The target is ATP-dependent Clp protease adapter protein ClpS 2.

Target sequence: MSNDENRSGSPTGPNTSVITKVKPKTKRPNLYRVLILNDDYTPMEFVVHVLEKFFQKDVEAATKIMLHVHHHGIGECGVFTYEIAETKVTQVMDFARKHQHPLQCVMEKK

Starting minibinder sequence: ESPEERKQRRIAWLERFLRYLARRIAESERQIAEAAGSGTEEERARLHKAYGADLRIRGLAQAFLAELRQ

Structure prediction before any mutation:
């Protein structure tokens, strides 16, 4: 019983390994930046924790992003496809509000 | 809040962060010295990695503070 449902194009001859079946072109999906905005009330430790929890940053990277956000007003947390970026924004916003912080998270097309 | 007041508040924030970080760096230096005599290679490597990260973070925060003070 064969579990191989992936059919690449077959070679056309015994001396040639040529895939003759054209695979559908995989479009590069549009990518979205997920960003956080500085505010004067969200604790620095909470911002670092958000970056660790939802964007899988280690402590150094998360702290650097937090400093960047404080200094420049906005900072990139990660780059994702549309559906993943939307999920990250929702998760961060829900988590911040649950903990009563005004942290704003947005996404923009890259 | 005036632009100057906001600037001073952001400076104060970075100064508090740098004071906290200075304490953490000093503790890391103590731990590295202690581990040099008795720690495993893995423990020493972990301590040095964390210490290096904090030094780099200090450099960034100091650069941002310098920009605000211009």
């Amino acid at each position: 019983m064969s579990n191989d449902e992936n059919r690449s194009g077959s070679p056309t001859g015994p001396n040639t390994s040529v895939i003759t079946k054209v695979k559908p072109k995989t479009k590069r999906p549009n990518l979205y930046r997920v960003l956080i905005l500085n505010d004067d009330y969200t604790p620095m430790e909470f911002v670092v924790h958000v970056l660790e929890k939802f964007f899988q940053k280690d402590v150094e990277a998360a702290t650097k992003i937090m400093l960047h956000v404080h200094h420049h007003g906005i900072g990139e947390c990660g780059v994702f496809t549309y559906e993943i970026a939307e999920t990250k924004v929702t998760q961060v916003m829900d988590f911040a509000r649950k903990h009563q912080h005004p942290l704003q998270c947005v996404m923009e097309k890259k | 809040e005036s632009p100057e007041e906001r600037k001073q508040r952001r400076i104060a924030w970075l100064e508090r962060f740098l004071r906290y970080l200075a304490r953490r760096i000093a503790e890391s230096e103590r731990q590295i010295a202690e581990a040099a005599g008795s720690g495993t290679e893995e423990e020493r490597a972990r301590l040095h990695k964390a210490y290096g990260a904090d030094l780099r973070i200090r450099g960034l925060a100091q650069a941002f503070l310098a920009e605000l003070r211009q």

Nothing here was measured at the bench: all structures and all effects on binding are a model's predictions.

## W13M

The swap W13M, in the binder's first helix, is computed to be strongly favorable. The tryptophan lies against target M44, M66, L67 and H70, whereas the methionine meets target D40 in a shifted pose. Binder L14 now reaches target M44, and binder R16 rests on target P43 and forms a salt bridge with E45. Some contacts go, including that of binder F17 with target L67. A slimmer, flexible side chain probably lets the helix settle in a way the rigid indole prevents. This mutant becomes the template, the design on which further swaps are made.

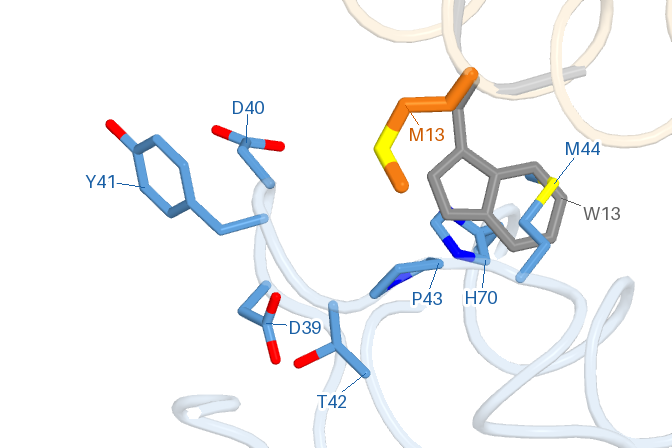
W13M near target D40, P43, M44 and H70, with the old binder laid onto the new pose, the old side chain gray, the new one orange and target residues blue. Throughout, dashed lines are the polar contacts of just the one model drawn; the text counts only contacts that most of the models share.

## F64S

With F64S, in the second helix, predicted affinity rises. The phenylalanine touches target L67, H70 and H71. Serine gives up H70, keeps L67 and H71, and hydrogen bonds to H71, while binder R10 and L14 make new contacts with target H70. The polar bond and the adjustment of the first helix may together outweigh the lost ring. S64 is carried forward.

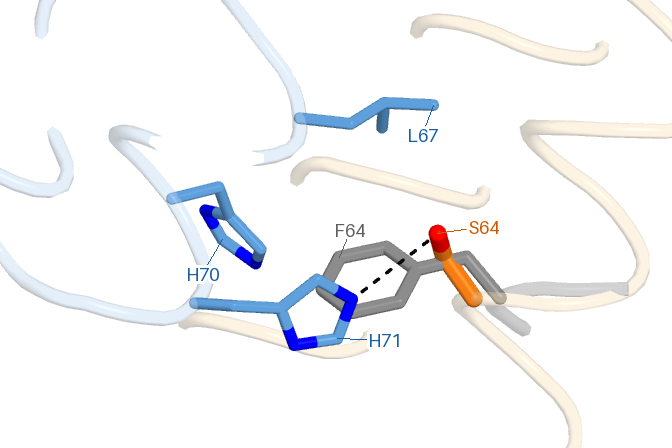
F64S beside target L67, H70 and H71.

## L14A

Shortening binder L14 to alanine leaves computed binding about level. Leucine contacts target M44 and H70, while alanine only grazes M44. Binder L68 picks up target H70 and H71, which may compensate, and binder R9 trades its salt bridge with target D40 for a hydrogen bond to Y41. The template keeps L14.

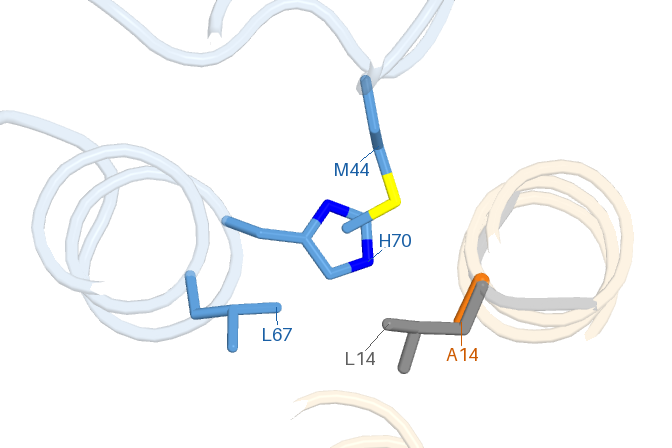
L14A with target M44, L67 and H70.

## R16H, R56I, A61Y

Together, R16H, R56I and A61Y are predicted to be severely damaging. In the template, binder R16 and R56 form salt bridges with target E45 and E60 respectively, and binder A61 just brushes target L67. The mutant cannot be placed reliably, so its contacts are unknown. Lost charge pairing and crowding by the tyrosine are plausible causes, but no single swap can be blamed. None is kept.

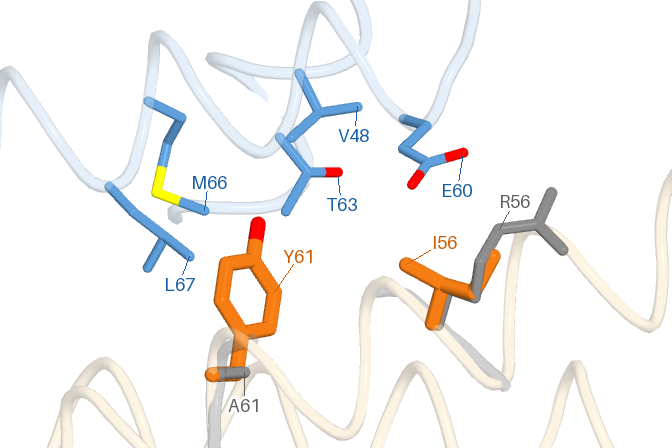
A61Y and R56I, laid onto the template's pose, near target V48, E60, T63, M66 and L67.

## R10D, L14I, R16F

The mutant carrying R10D, L14I and R16F is predicted to bind about as tightly as the template. Binder D10 retains a backbone hydrogen bond to target H70 but brings a like charge near target D40. Isoleucine keeps leucine's contacts with target M44 and H70. Binder F16 loses the hold on target P43 and the salt bridge with E45, while binder L68 gains target H71. Neither arginine appears essential in this setting. The template is unchanged.

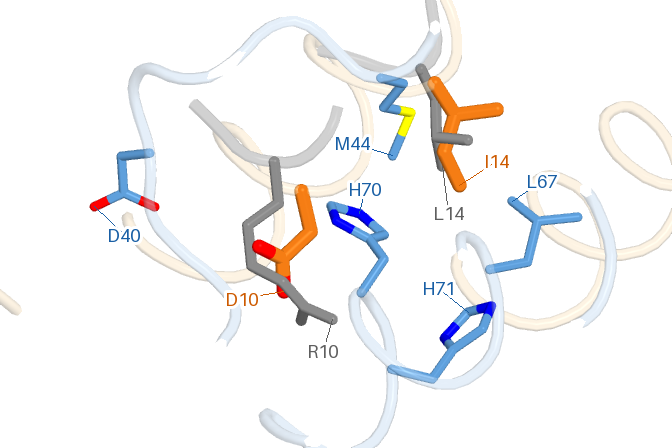
R10D and L14I among target D40, M44, L67, H70 and H71.

## L68K

L68K, near the end of the second helix, is predicted to be tolerated, without gain. Leucine hardly reaches target H70, and the longer lysine lies against it. Extra contact at this edge of the interface seems to be worth little, and the swap is not kept.

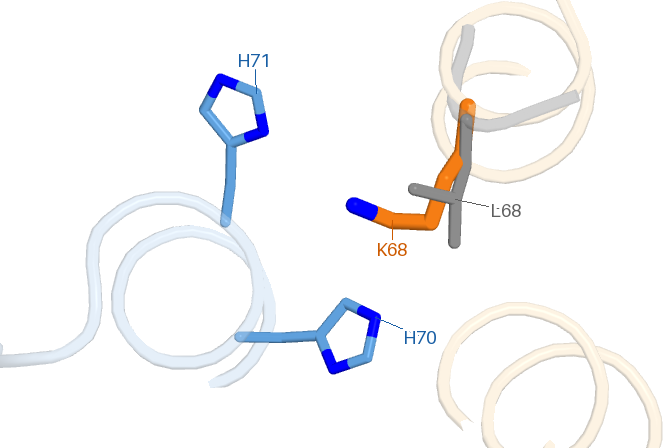
L68K next to target H70 and H71.

## E67A

Predicted affinity holds steady with E67A. The glutamate only skims target H71 and the alanine makes no lasting contact, so there is apparently little to lose. E67 stays in the template.

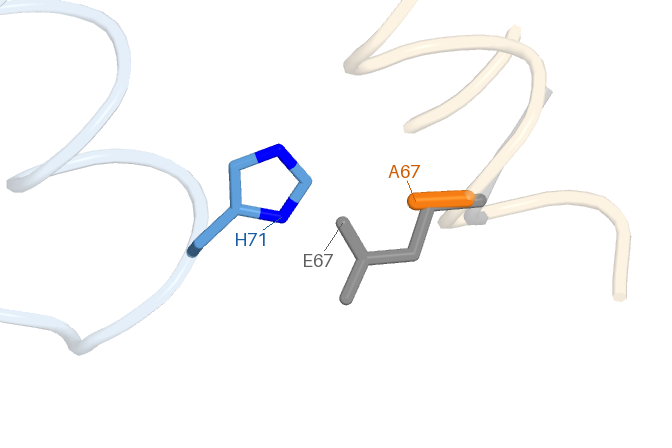
E67A opposite target H71.

## L14S

The swap L14S is computed to be neutral. In place of leucine's contacts with target M44 and H70, serine offers a hydrogen bond to H70. Binder L68 gains target H71, and binder R9 loses its salt bridge with target D40. Position 14 does not seem to require a hydrophobic side chain. The template stands.

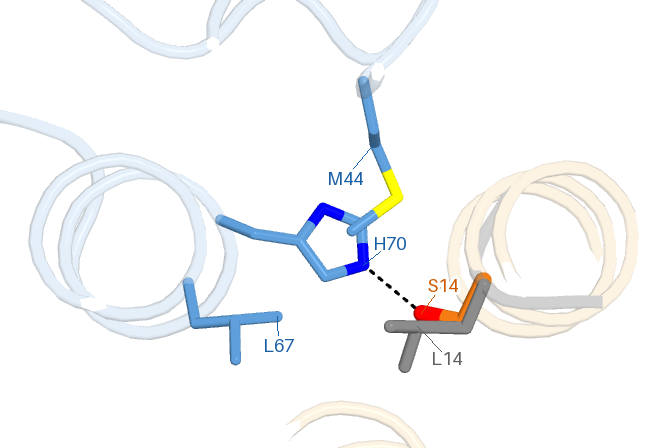
L14S with target M44, L67 and H70.

## R56E

With the charge reversal R56E, predicted affinity falls steeply. The arginine lies along target E60 and pairs with its charge, whereas the glutamate pairs with target K64. Changes reach the first helix too: binder R10 loses contacts with target H70, and binder R9 exchanges its salt bridge with target D40 for hydrogen bonds to the D40 backbone and Y41. A likely reading is that an acid facing target E60 is repelled and disturbs the fit, which the new salt bridge cannot repay. The template keeps R56.

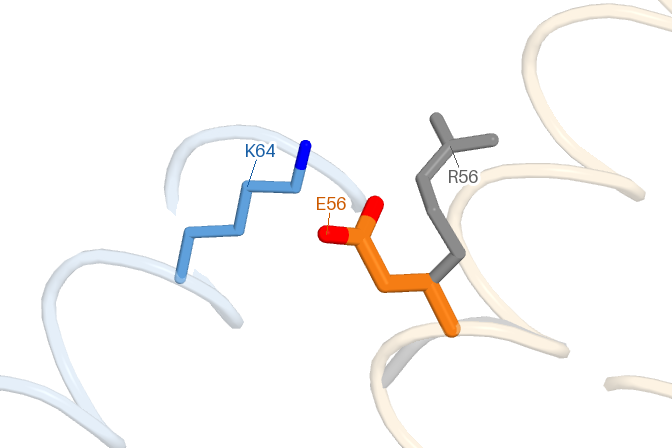
R56E and target K64, with the old binder laid onto the new pose.

## F17Y, Y20K, L60Q

For the combination of F17Y, Y20K and L60Q, computed binding goes down sharply. In the template, binder F17 nestles among target M44, E45, V48, T63 and M66, while binder Y20 touches target E45 and binder L60 touches target K64. The mutant has no dependable modelled placement. Burying a hydroxyl in the largely nonpolar site around F17 could be costly, though that effect cannot be separated from the other swaps. All three are dropped.

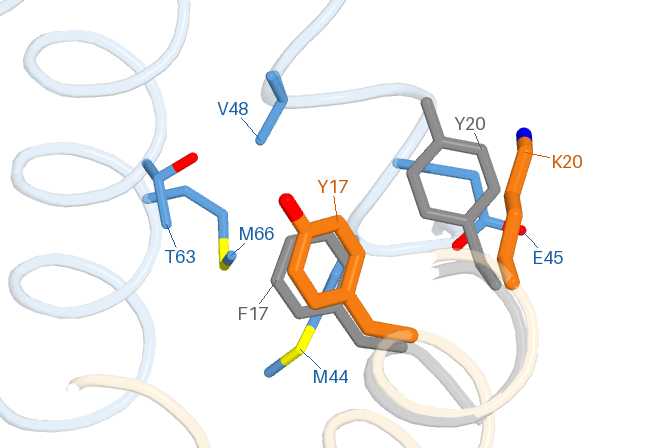
F17Y and Y20K, laid onto the template's pose, with target M44, E45, V48, T63 and M66.

## R16L

On its own, R16L is predicted to be tolerated. The arginine's contact with target P43 and its salt bridge with E45 both disappear, and leucine finds no stable partner. Since the outcome hardly moves, that salt bridge probably contributes little on balance, as is common for charge pairs near solvent. The template retains R16.

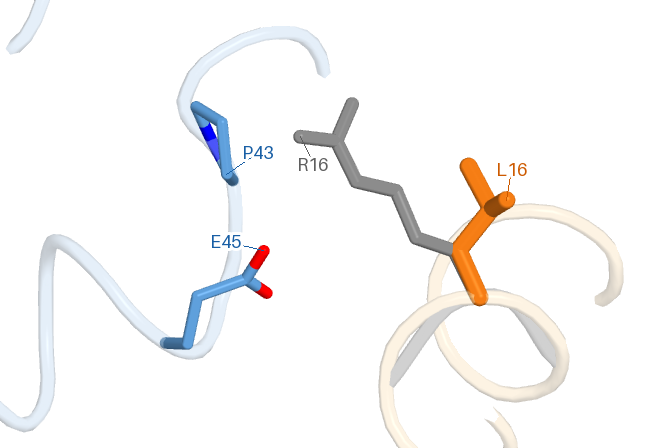
R16L beside target P43 and E45.

## L14F

Enlarging binder L14 to phenylalanine makes no appreciable difference to predicted affinity. The ring keeps target M44 and H70 and adds L67, but binder R10 loses a backbone hydrogen bond to target H70. Small, polar and aromatic residues have now fared alike here, which suggests a permissive position. The swap is not adopted.

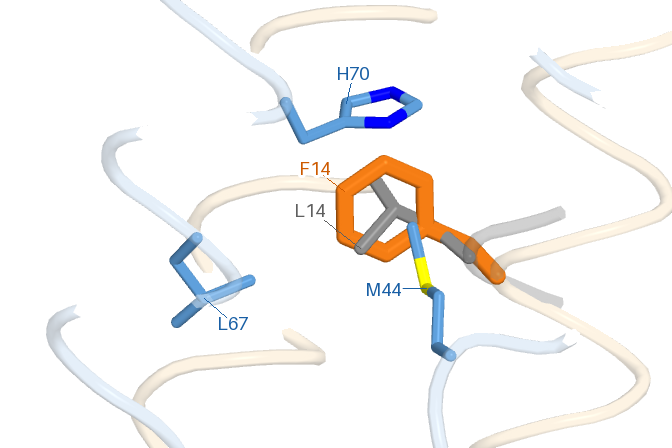
L14F against target M44, L67 and H70.

## L14A, I57A, S64F

The mutant combining L14A, I57A and S64F is predicted to bind more tightly. Binder A14 keeps target M44 but releases H70, and binder A57 keeps target V59 and T63 but releases E60. The restored F64 gives up serine's hydrogen bond and spans target M44, L67, H70 and H71. Elsewhere, binder R24 gains a salt bridge with target E52, and binder R10 loses part of its contact with target H70.

L14A alone was neutral, and phenylalanine at 64 was earlier less favorable than serine, so context may matter. Perhaps the smaller residue at 14 gives the ring room to reach target M44, or I57A lets the second helix sit better. The credit cannot be divided, and all three swaps enter the template.

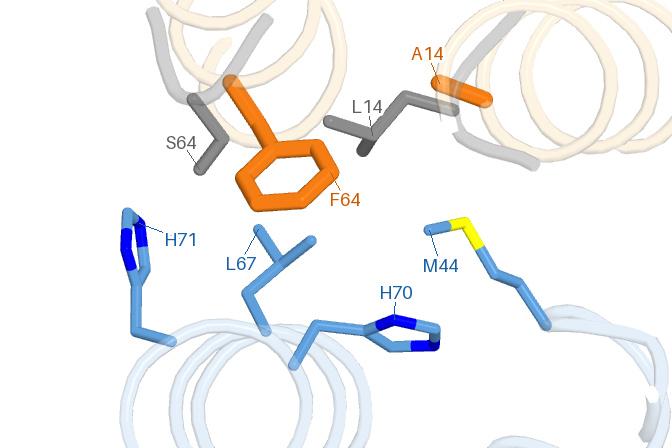
S64F and L14A around target M44, L67, H70 and H71.

## F64V

On the new template, F64V is computed to be neither favorable nor unfavorable. Valine keeps only target L67, losing M44, H70 and H71, and binder A14 also parts from target M44. Binder R9 and R10 gain contact with target D40 and H70 respectively, which may offset the missing ring. F64 remains.

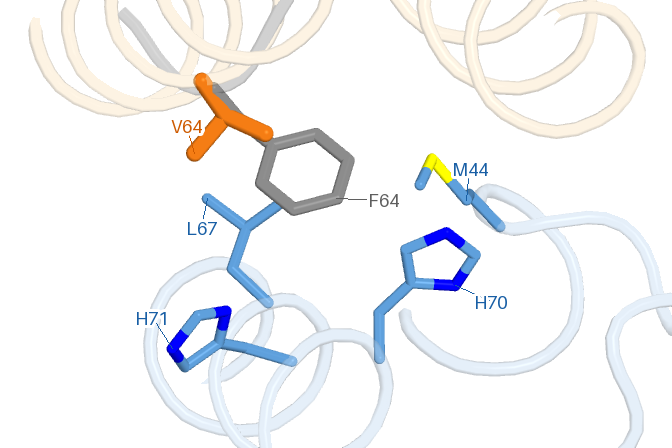
F64V with target M44, L67, H70 and H71.

## A61G

Computed binding is much the same after A61G. Both residues make only glancing contact with target L67, so the methyl group seems to add little to the interface. Binder E67 gains a hydrogen bond to target H71, while binder A14 loses target M44. The template keeps alanine.

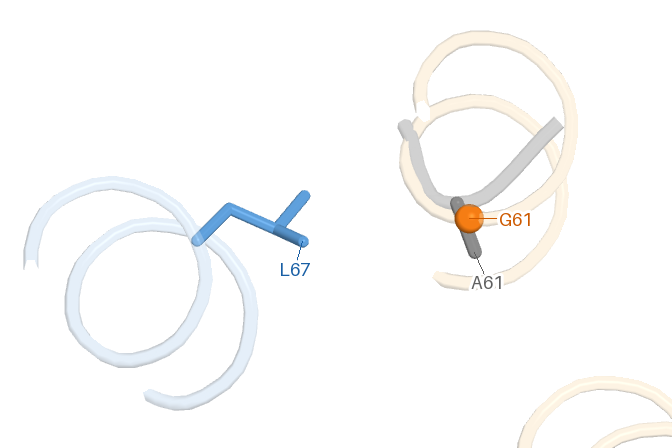
A61G near target L67.

## E1M, R16W, L60H

The swaps E1M, R16W and L60H together leave predicted affinity about where it was. At the binder's N terminus, methionine rests on target Y41, which the glutamate scarcely reached. Binder W16 replaces the salt bridge to target E45 with a hydrogen bond. Binder L60 touches target T63 and K64, whereas histidine keeps K64 and hydrogen bonds to E60. The new contacts appear roughly to balance the old, and the mutant is not carried forward.

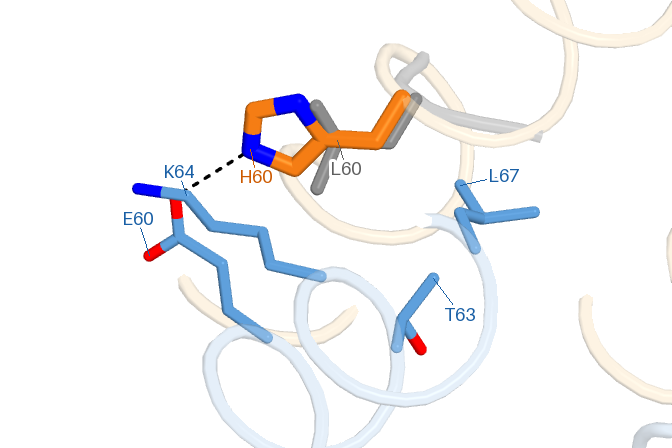
L60H among target E60, T63, K64 and L67.

## R10Y, A53N, L60W

Combining R10Y, A53N and L60W is computed to be highly unfavorable. The binder takes a different pose. Its residue 10 leaves target D40 and H70 for M44 and E45, its residue 53 drifts from target D58, V59 and E60 toward K64, and its residue 60 leaves target T63 and K64 for H68, H71 and H72. The new aromatic rings may not fit the original arrangement, but no swap is isolated. The template stands.

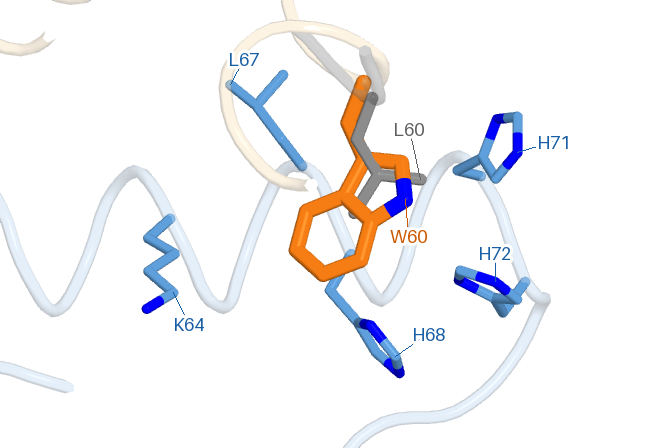
L60W with target K64, L67, H68, H71 and H72, the old binder laid onto the new pose.

## A53I

A53I is predicted to be tolerated, with no net benefit. Isoleucine sits against target D58, V59 and E60, which alanine only brushes, but binder A57 loses target T63. A gain on one helical turn may be cancelled on the next. A53 stays.

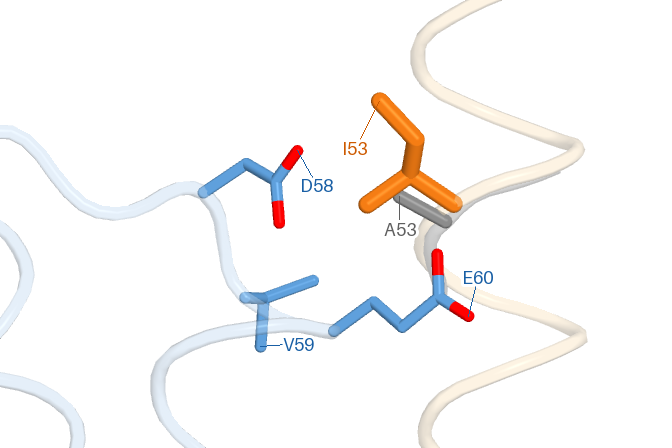
A53I beside target D58, V59 and E60.

## R24A, R56A, F64Y

With R24A, R56A and F64Y, computed binding is essentially unchanged. The alanines give up salt bridges with target E52 and E60, although binder A56 still touches E60. Tyrosine keeps the phenylalanine's contacts and adds a hydrogen bond to target H70, and binder Y20 reaches target H49. Unless these gains hide a loss, the harm of R56E probably comes more from adding a negative charge than from removing a positive one. The swaps are not kept.

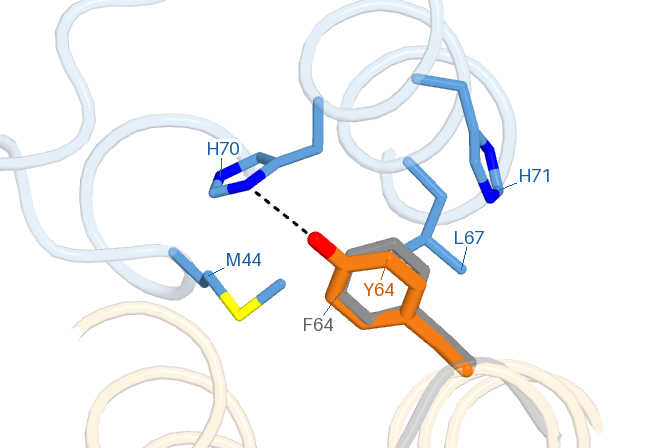
F64Y against target M44, L67, H70 and H71.

## Best design and what the target favors

The best design is the template produced by L14A, I57A and S64F. It differs from the start by W13M, L14A and I57A, and is predicted to bind far more tightly.

Final sequence: ESPEERKQRRIAMAERFLRYLARRIAESERQIAEAAGSGTEEERARLHKAYGADLRARGLAQAFLAELRQ

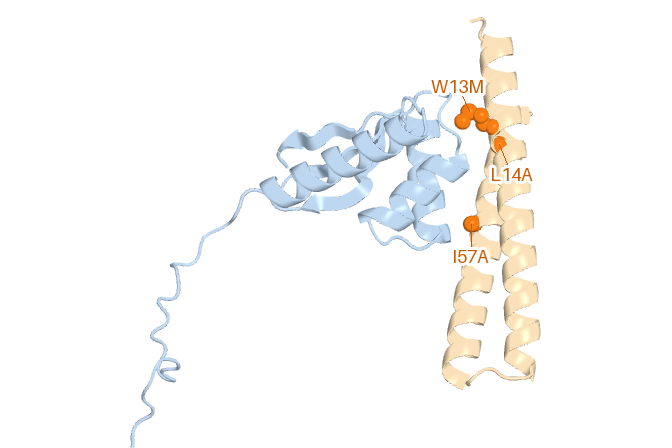
The final complex, with the target pale blue, the binder pale orange and side chains that differ from the start as orange spheres.

The predictions favor a nonpolar center on the binder's first helix. Methionine at 13, lying over target D40, P43 and M44, is much preferred to tryptophan and is the clearest single gain. Binder F17 fills the site lined by target M44, V48, T63 and M66 and looks worth preserving, although it was never swapped alone.

On the second helix, the favored design sets a small A57 against target V59 and T63, L60 against target T63 and K64, and F64 across target M44, L67, H70 and H71. Position 64 need not be aromatic, and its preference appears to depend on the surrounding binder residues.

Around this center, binder R6, R9 and R10 pair with target D40, and binder R16, R24 and R56 pair with target E45, E52 and E60 respectively. Positive charge suits this acidic rim, yet several of these salt bridges can go at little predicted cost. Binder positions 14, 16, 53, 67 and 68 accept the single swaps tried.

The predictions argue most directly against tryptophan at binder position 13 and glutamate at 56. With less certainty about which swap is responsible, they also disfavor the combinations that put tyrosine at 17, tyrosine at 61, or large aromatic rings at both 10 and 60.